Mutating a minibinder against a peptidase M15A domain protein

The surface that this binder covered was made of a proline-rich loop near the target's N-terminus and the neighbouring helices, which carry many arginines. The target was a peptidase M15A C-terminal domain-containing protein from Betaproteobacteria, and the binder was a helical minibinder of 83 residues. All structures and outcomes here were computed, and none was confirmed by experiment.

Target sequence: MTPRKPVPALLLRDYYMGRDKLYRSELTRELRANARDTLRRVNRLLRRAGMMRKVSSGWRPAAINAGVPGAAKGSRHLTCLAIDLEDRDGALDAWCLAHLDVLETLGLWLENPQATIGWCHLQTRPPRSGSRVFMP

Starting binder sequence: DEVEREIRALERLAETSEGEEALRAFFVAERRFAKYVGMNGPDRERAERIVRVLERLLERAGGAATESFRGSLEVLRELLAEL

Backbone model:
Amino acid sequence: MTPRKPVPALLLRDYYMGRDKLYRSELTRELRANARDTLRRVNRLLRRAGMMRKVSSGWRPAAINAGVPGAAKGSRHLTCLAIDLEDRDGALDAWCLAHLDVLETLGLWLENPQATIGWCHLQTRPPRSGSRVFMP
Amino acid sequence: DEVEREIRALERLAETSEGEEALRAFFVAERRFAKYVGMNGPDRERAERIVRVLERLLERAGGAATESFRGSLEVLRELLAEL
């Protein structure tokens, strides 16, 4: 059997990126539950894909979100319903496009890779269009 | 076996750490768990031992443990349940 690279699980502190300490009062019980659920779905996806990825953006408190160029005021990152994963080679985005049935099973929606060069954006709520792959 | 030695070292750490030291040890054990469950063919019994280490560390941390540490433990328990 050819060994494959390990796929370490993403941790809650990887998702919070230290912001849970800096913005503690904004991280409500509801947001903490959302974060756990987001990680549950994303870890299942990464295991299926056999890919190790680092979190490039997890929870974005209001002040952090306001500083992100182009970020939506109603970004799903504000409420721990979205995650951005580093994807420099685009392999995770490509894998997701080839396995939309897995995304459907896990309840994940993918931002169109043409809009996310260098990262993969996944969220646990449908976009307004309802489409599994969506434009920002 | 290197995995077994690592787990036994974590178990010893759980019996000797308290308060803030136990929380620092929690971060170490947490990362080791994440790596272990991501290997090919992780053994459920060994993964359970690491979770028990994490549980013991939170107990020994006492009042230093906050809700965020309990949330982290819930994530790890979900990962364990999928093995």

In the starting design, helix 2 of the binder ran along the target from Val7 to Asp14, and the loop after it reached the target's Arg4. Helix 4 lay against the target's helical surface from Arg32 to Arg47. Each mutation was made on the best design so far and compared with it, and only improvements were carried forward.

With R31W, the first mutation, the binder was predicted to bind the target far less readily. Arg31, on binder helix 2, had rested against the target's Leu11 and formed a salt bridge with Asp14, despite lying near the like charge of Arg13. With tryptophan there, the binder could not be placed reliably. A bulky, neutral ring cannot replace a salt bridge, which may explain the loss.

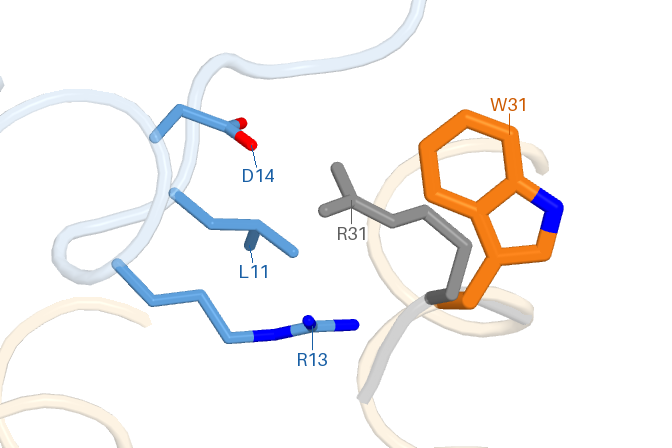
R31W overlaid on the earlier pose, with the old side chain in gray, the new one in orange, and target residues Leu11, Arg13 and Asp14 in blue. Throughout, dashed lines are the polar contacts of just the one model drawn; only those that persist from model to model count as bonds in the text.

The prediction for G38Y was that binding went sharply down. Gly38, at the end of binder helix 2, had made a backbone-to-backbone hydrogen bond with the target's Val7, and the tyrosine design had no dependable pose. Such a bond requires the main chains to come close, and there was probably little room for a side chain.

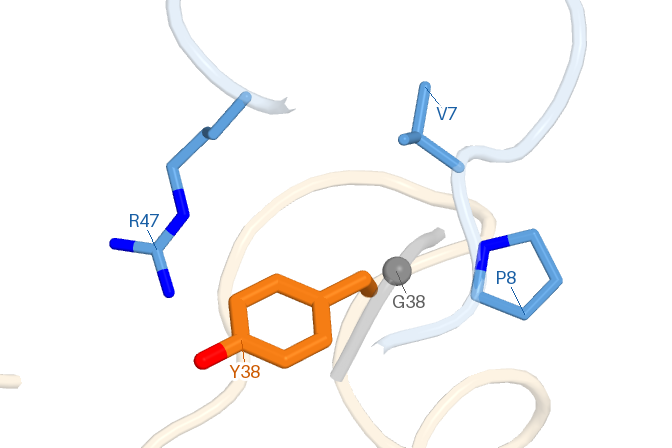
G38Y overlaid on the earlier pose, with target residues Val7, Pro8 and Arg47.

Modelled binding after R31A was much weaker. Alanine is too short to reach the target's Asp14 or to cover Leu11 as the binder's Arg31 had, and no trustworthy complex emerged. Since a small residue failed as the large tryptophan had, the likely cause was the loss of arginine's own contacts.

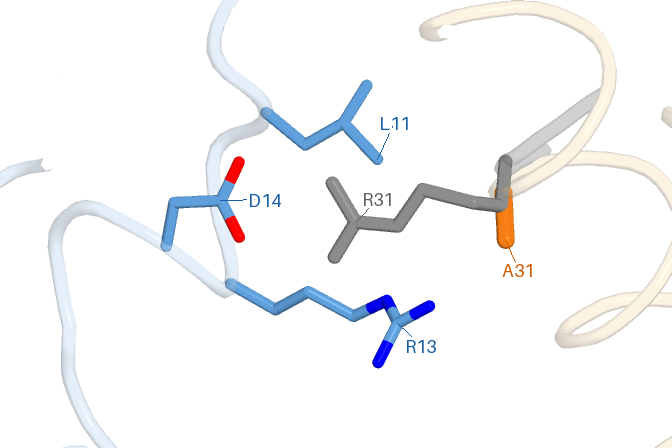
R31A overlaid on the earlier pose, with target residues Leu11, Arg13 and Asp14.

Computed binding strength for the L79P design seemed far lower than for the best design so far. Leu79, on binder helix 4, had sat against the target's Ala9 and Asn43, and without it the binder's placement became uncertain. Proline has less hydrophobic reach and lacks the backbone NH that a helix relies on, so both the contact and the helix may have suffered.

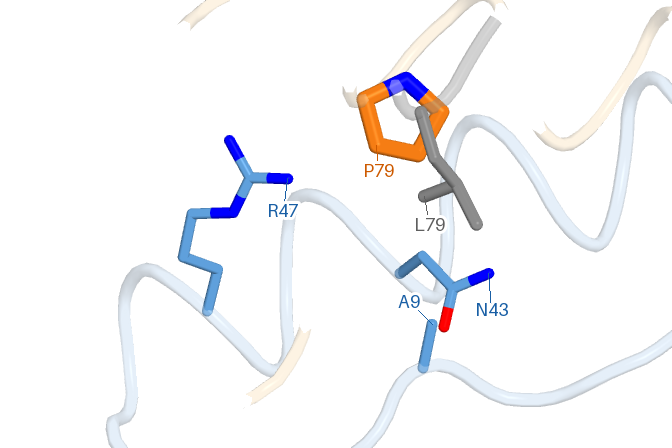
L79P overlaid on the earlier pose, with target residues Ala9, Asn43 and Arg47.

The model suggested that S72D left affinity for the target much lower than before. Ser72, on binder helix 4, had only grazed the target's Leu12, yet the aspartate design found no convincing pose. One possible reason is the cost of drawing a charged group out of water and setting it beside a leucine.

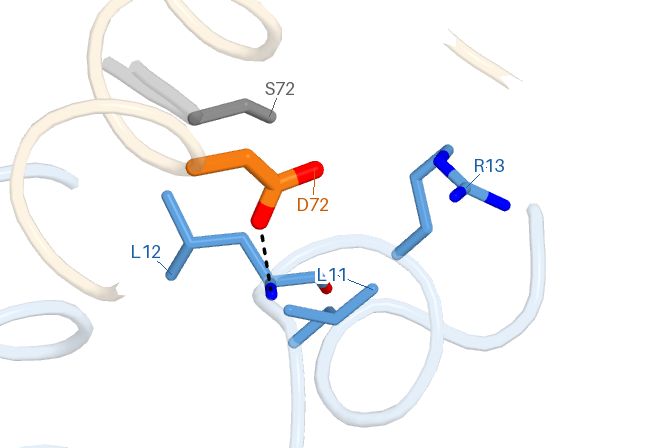
S72D with target residues Leu11, Leu12 and Arg13.

Computationally, the binder carrying E30A bound very unfavorably compared with the best design so far. Glu30, on binder helix 2, had lain against the target's Leu11 and Arg13 and formed a salt bridge with that arginine. The alanine design could not be positioned with confidence, plausibly because it gave up both the length and the charge behind those contacts.

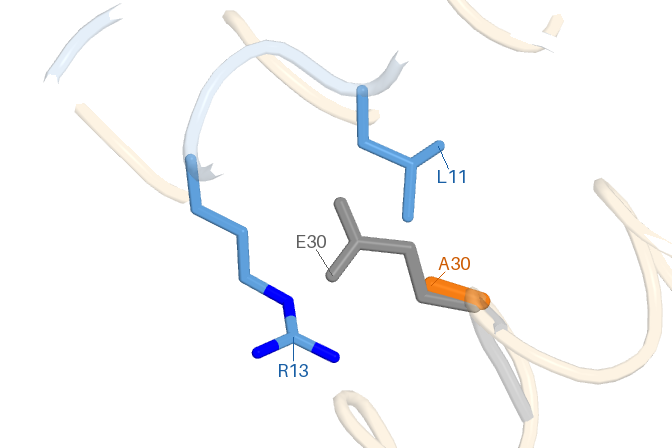
E30A overlaid on the earlier pose, with target residues Leu11 and Arg13.

Given A34G, the binder was expected to bind the target much less readily. Ala34, on binder helix 2, had nestled against the target's Ala9 and Leu11, with its backbone hydrogen-bonded to that of Ala9. Removing just its methyl group left the pose in doubt. Glycine would leave a gap and make the helix more flexible, and either effect could have loosened the backbone pairing.

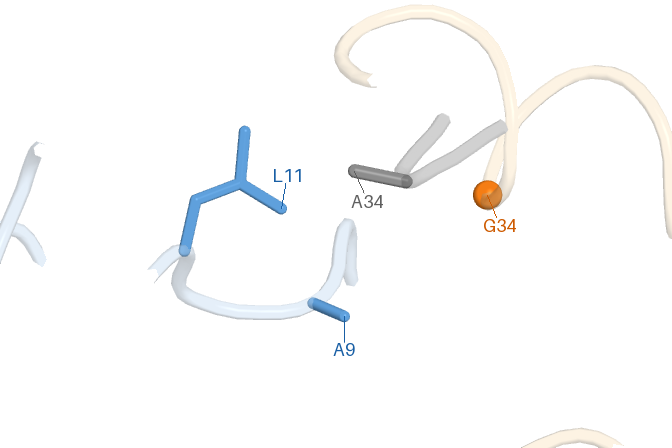
A34G overlaid on the earlier pose, with target residues Ala9 and Leu11.

For L76F, predicted binding was steeply down. Leu76, on binder helix 4, had made only slight contact with the target's Leu11, and the phenylalanine design gave no reliable complex. That slight contact does not explain so large a loss, though the rigid ring may have crowded the interface or the binder's own helices.

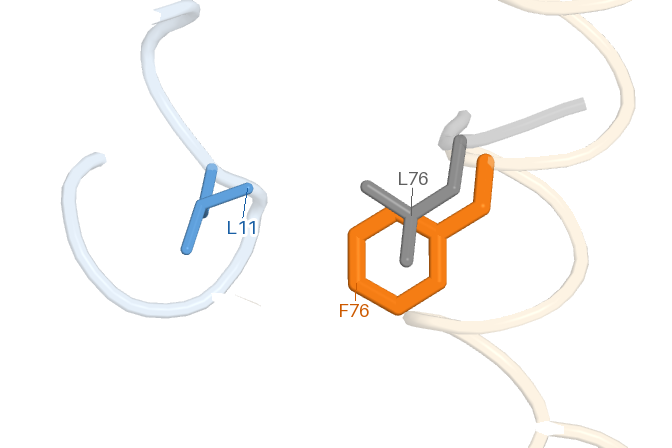
L76F with target residue Leu11.

Binding after G38W was computed to be far weaker. The largest side chain now stood where the binder's Gly38 had met the backbone of the target's Val7, and the binder had no settled placement. As with tyrosine, the simplest reading was that bulk held the main chains apart.

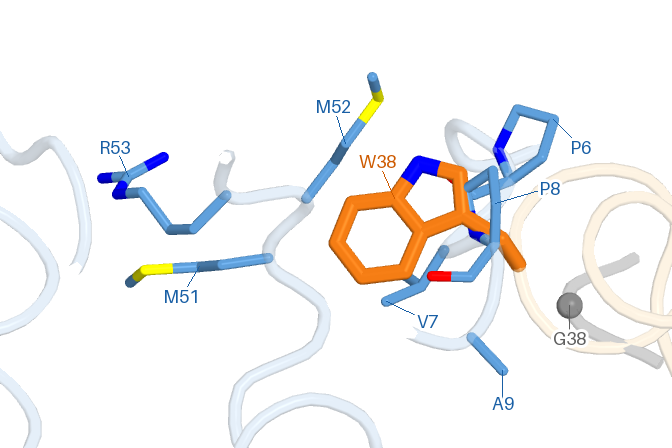
G38W overlaid on the earlier pose, with target residues including Pro6, Val7, Pro8 and Ala9.

Predicted binding strength for the G41D design was higher than for the best design so far, which until then had been the start. Position 41 lies in the binder loop after helix 2, and neither glycine nor aspartate kept a consistent contact with the target, so the contacts did not explain the gain. Aspartate might have restrained the loop or complemented the target's positive charge from a distance. G41D was carried forward.

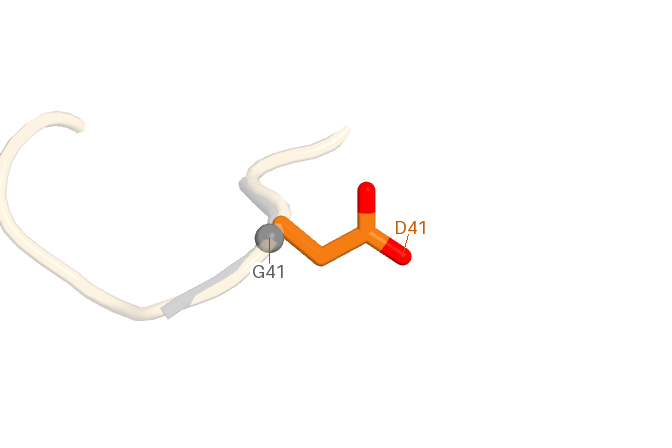
G41D, with no target residue near enough to be drawn.

The model suggested that N40P left affinity higher than before. Asn40, in the same binder loop, had leaned on the target's Arg4 and hydrogen-bonded to its backbone. Proline stayed against Arg4 without that bond, while the backbone of the binder's Met39 gained a hydrogen bond to the target's Arg47. Proline's ring restricts the main chain and may have held the loop in a suitable shape. N40P was kept alongside G41D.

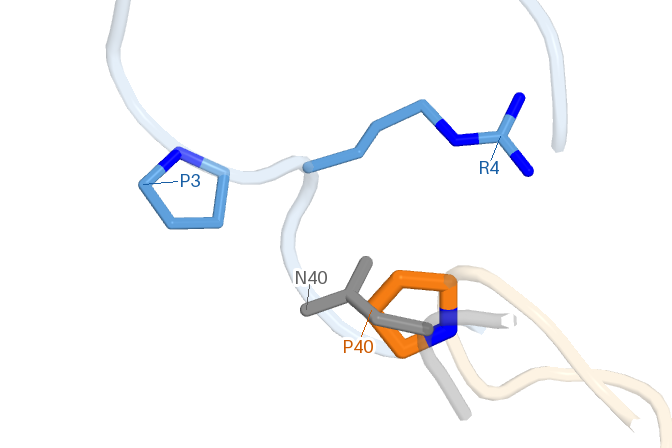
N40P with target residues Pro3 and Arg4.

Computationally, the binder carrying R31E compared very unfavorably with the best design so far. The binder's Arg31 had engaged the target's Leu11 and Asp14. The new design took a different pose, in which Glu31 formed salt bridges with the target's Arg19 and Arg60, hydrogen-bonded to Ser57, and lay against Arg60 and Val68. Repulsion from Asp14 probably disfavored the original arrangement. Attractive contacts in a new pose need not mean a better design.

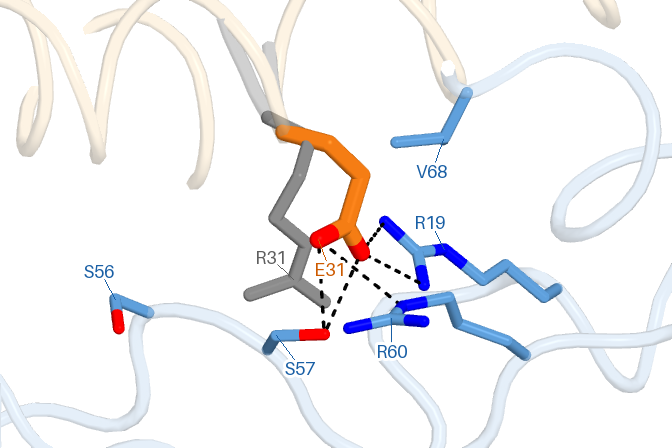
R31E with the earlier binder overlaid on this design's pose, beside target residues including Arg19, Ser57, Arg60 and Val68.

With K35A, the binder was predicted to bind the target about as before. Lysine and alanine at this helix 2 position both merely brushed the target's Pro8, suggesting that the long side chain contributed little. Elsewhere, the binder's Leu79 gained contact with the target's Asn43, and the binder's Met39 lost its backbone hydrogen bond to the target's Arg47. The mutation was not kept.

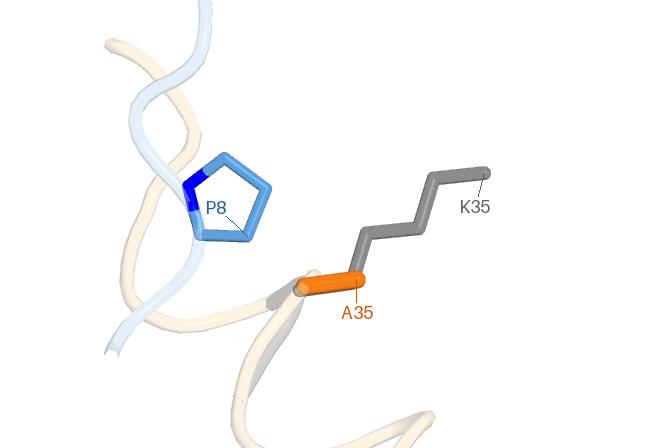
K35A with target residue Pro8.

The prediction for R31Q was that binding fell a long way. Glutamine at this binder position only skimmed the target's Leu11 and Arg13, and the salt bridge with Asp14 was gone. Relieving the like-charge contact with Arg13 apparently did not compensate. Together with tryptophan, alanine and glutamate, this pointed to a need for arginine's combination of reach and positive charge.

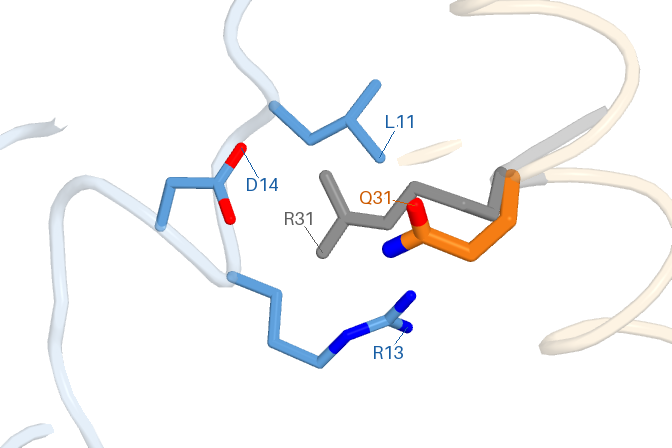
R31Q with target residues Leu11, Arg13 and Asp14.

Modelled binding strength for the E74Q design seemed roughly level with the best design so far. Glu74, on binder helix 4, had formed a salt bridge with the target's Arg36 at the start, but by this stage it simply rested against that residue. Glutamine, similar in shape, did the same, so the charge appeared dispensable. Glu74 stayed.

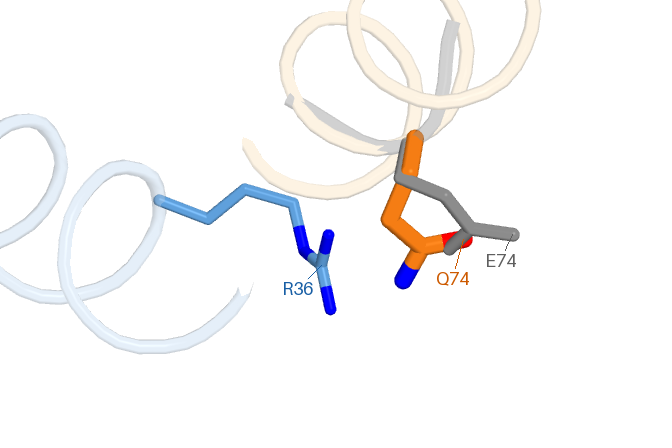
E74Q with target residue Arg36.

According to the model, P40T left affinity lower than before. The binder's Pro40 had sat against the target's Arg4, which threonine hardly reached, and the hydrogen bond from the binder's Met39 backbone to the target's Arg47 disappeared. K35A had lost that bond without a clear penalty, so poorer contact with Arg4 or a more mobile loop seemed the likelier cause. Pro40 stayed.

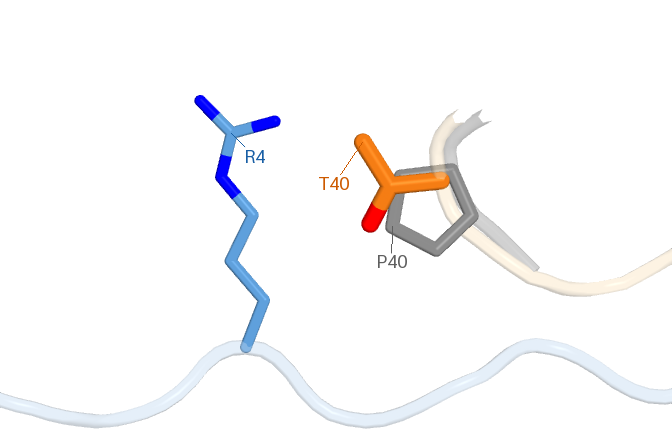
P40T with target residue Arg4.

In the computation, the binder carrying E30K bound far less favorably than the best design so far. In that design the binder's Glu30 lay against the target's Leu11 and Arg13, although the starting salt bridge was not evident. Lysine gave no credible pose and would presumably repel Arg13. Because neutral alanine had also failed, losing glutamate probably mattered in itself.

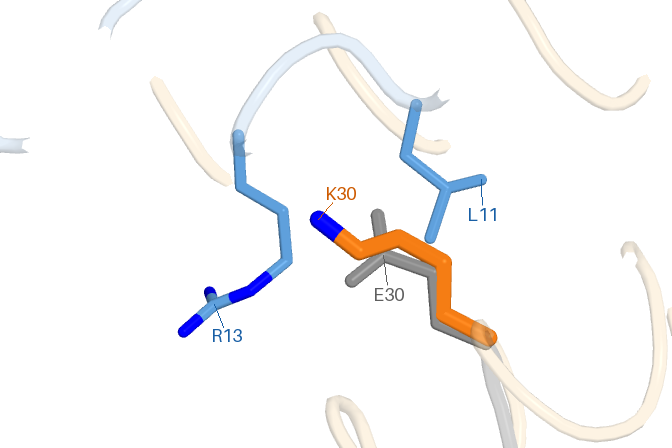
E30K overlaid on the earlier pose, with target residues Leu11 and Arg13.

Predicted binding after G38L was much weaker. Where the binder's Gly38 had paired with the backbone of the target's Val7, leucine left the complex poorly defined. The trouble with tyrosine and tryptophan thus extended to a smaller, non-aromatic side chain, which again suggested a lack of space.

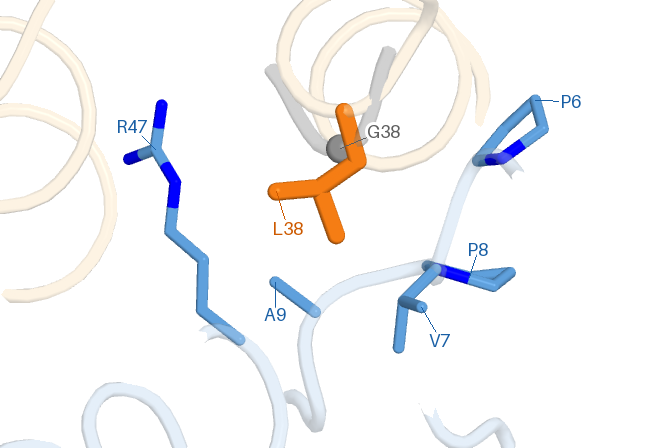
G38L with target residues Pro6, Val7, Pro8, Ala9 and Arg47.

With F27E, the binder was expected to bind the target more readily. Phe27, on binder helix 2, had lain against the target's Arg13, and glutamate preserved that contact while adding a salt bridge. On binder helix 4, Ser68 gained contact with the target's Asp20 and Phe69 with its Arg13, while the binder's Arg31 no longer sat close to Arg13. Better charge matching around that target arginine was a plausible reason for the gain, and F27E was kept.

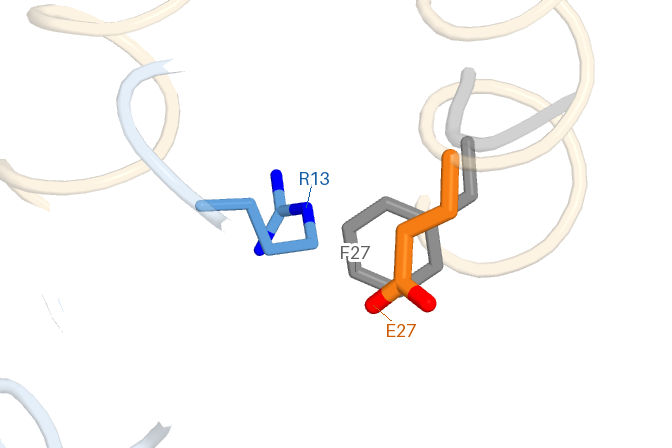
F27E with target residue Arg13.

The best design overall combined F27E, N40P and G41D. It was predicted to bind far better than the start, and its interface was modelled with confidence.

Final binder sequence: DEVEREIRALERLAETSEGEEALRAFEVAERRFAKYVGMPDPDRERAERIVRVLERLLERAGGAATESFRGSLEVLRELLAEL

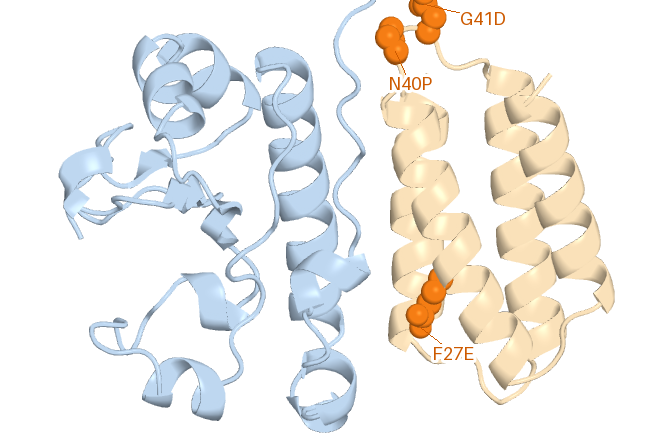
The whole final complex, with the target in pale blue, the binder in pale orange, and the side chains that differ from the start as orange spheres.

Against this target, the predictions favored a binder whose helix 2 fitted closely along the N-terminal loop and matched the charges just beyond it. That meant alanine at binder position 34 and glycine at 38, pairing with the backbone of the target's Ala9 and Val7. It also meant glutamates at 27 and 30 for the target's Arg13, and arginine at 31 to cover the target's Leu11 and reach Asp14. In the following binder loop, proline was preferred at 40, against the target's Arg4, and aspartate at 41.

On binder helix 4, the predictions favored keeping Leu79 against the target's Ala9, along with Ser72 and Leu76, whose light contacts understated their sensitivity. The binder's Glu67, Glu78 and Glu82 formed salt bridges with the target's Arg32, Arg40 and Arg44 in the final model, though no mutation tested them. Binder positions 35 and 74 tolerated alanine and glutamine, respectively. The changes to avoid, as predicted, were bulk at 38, glycine at 34, replacement of Glu30 or Arg31, threonine in place of Pro40, aspartate at 72, phenylalanine at 76 and proline at 79.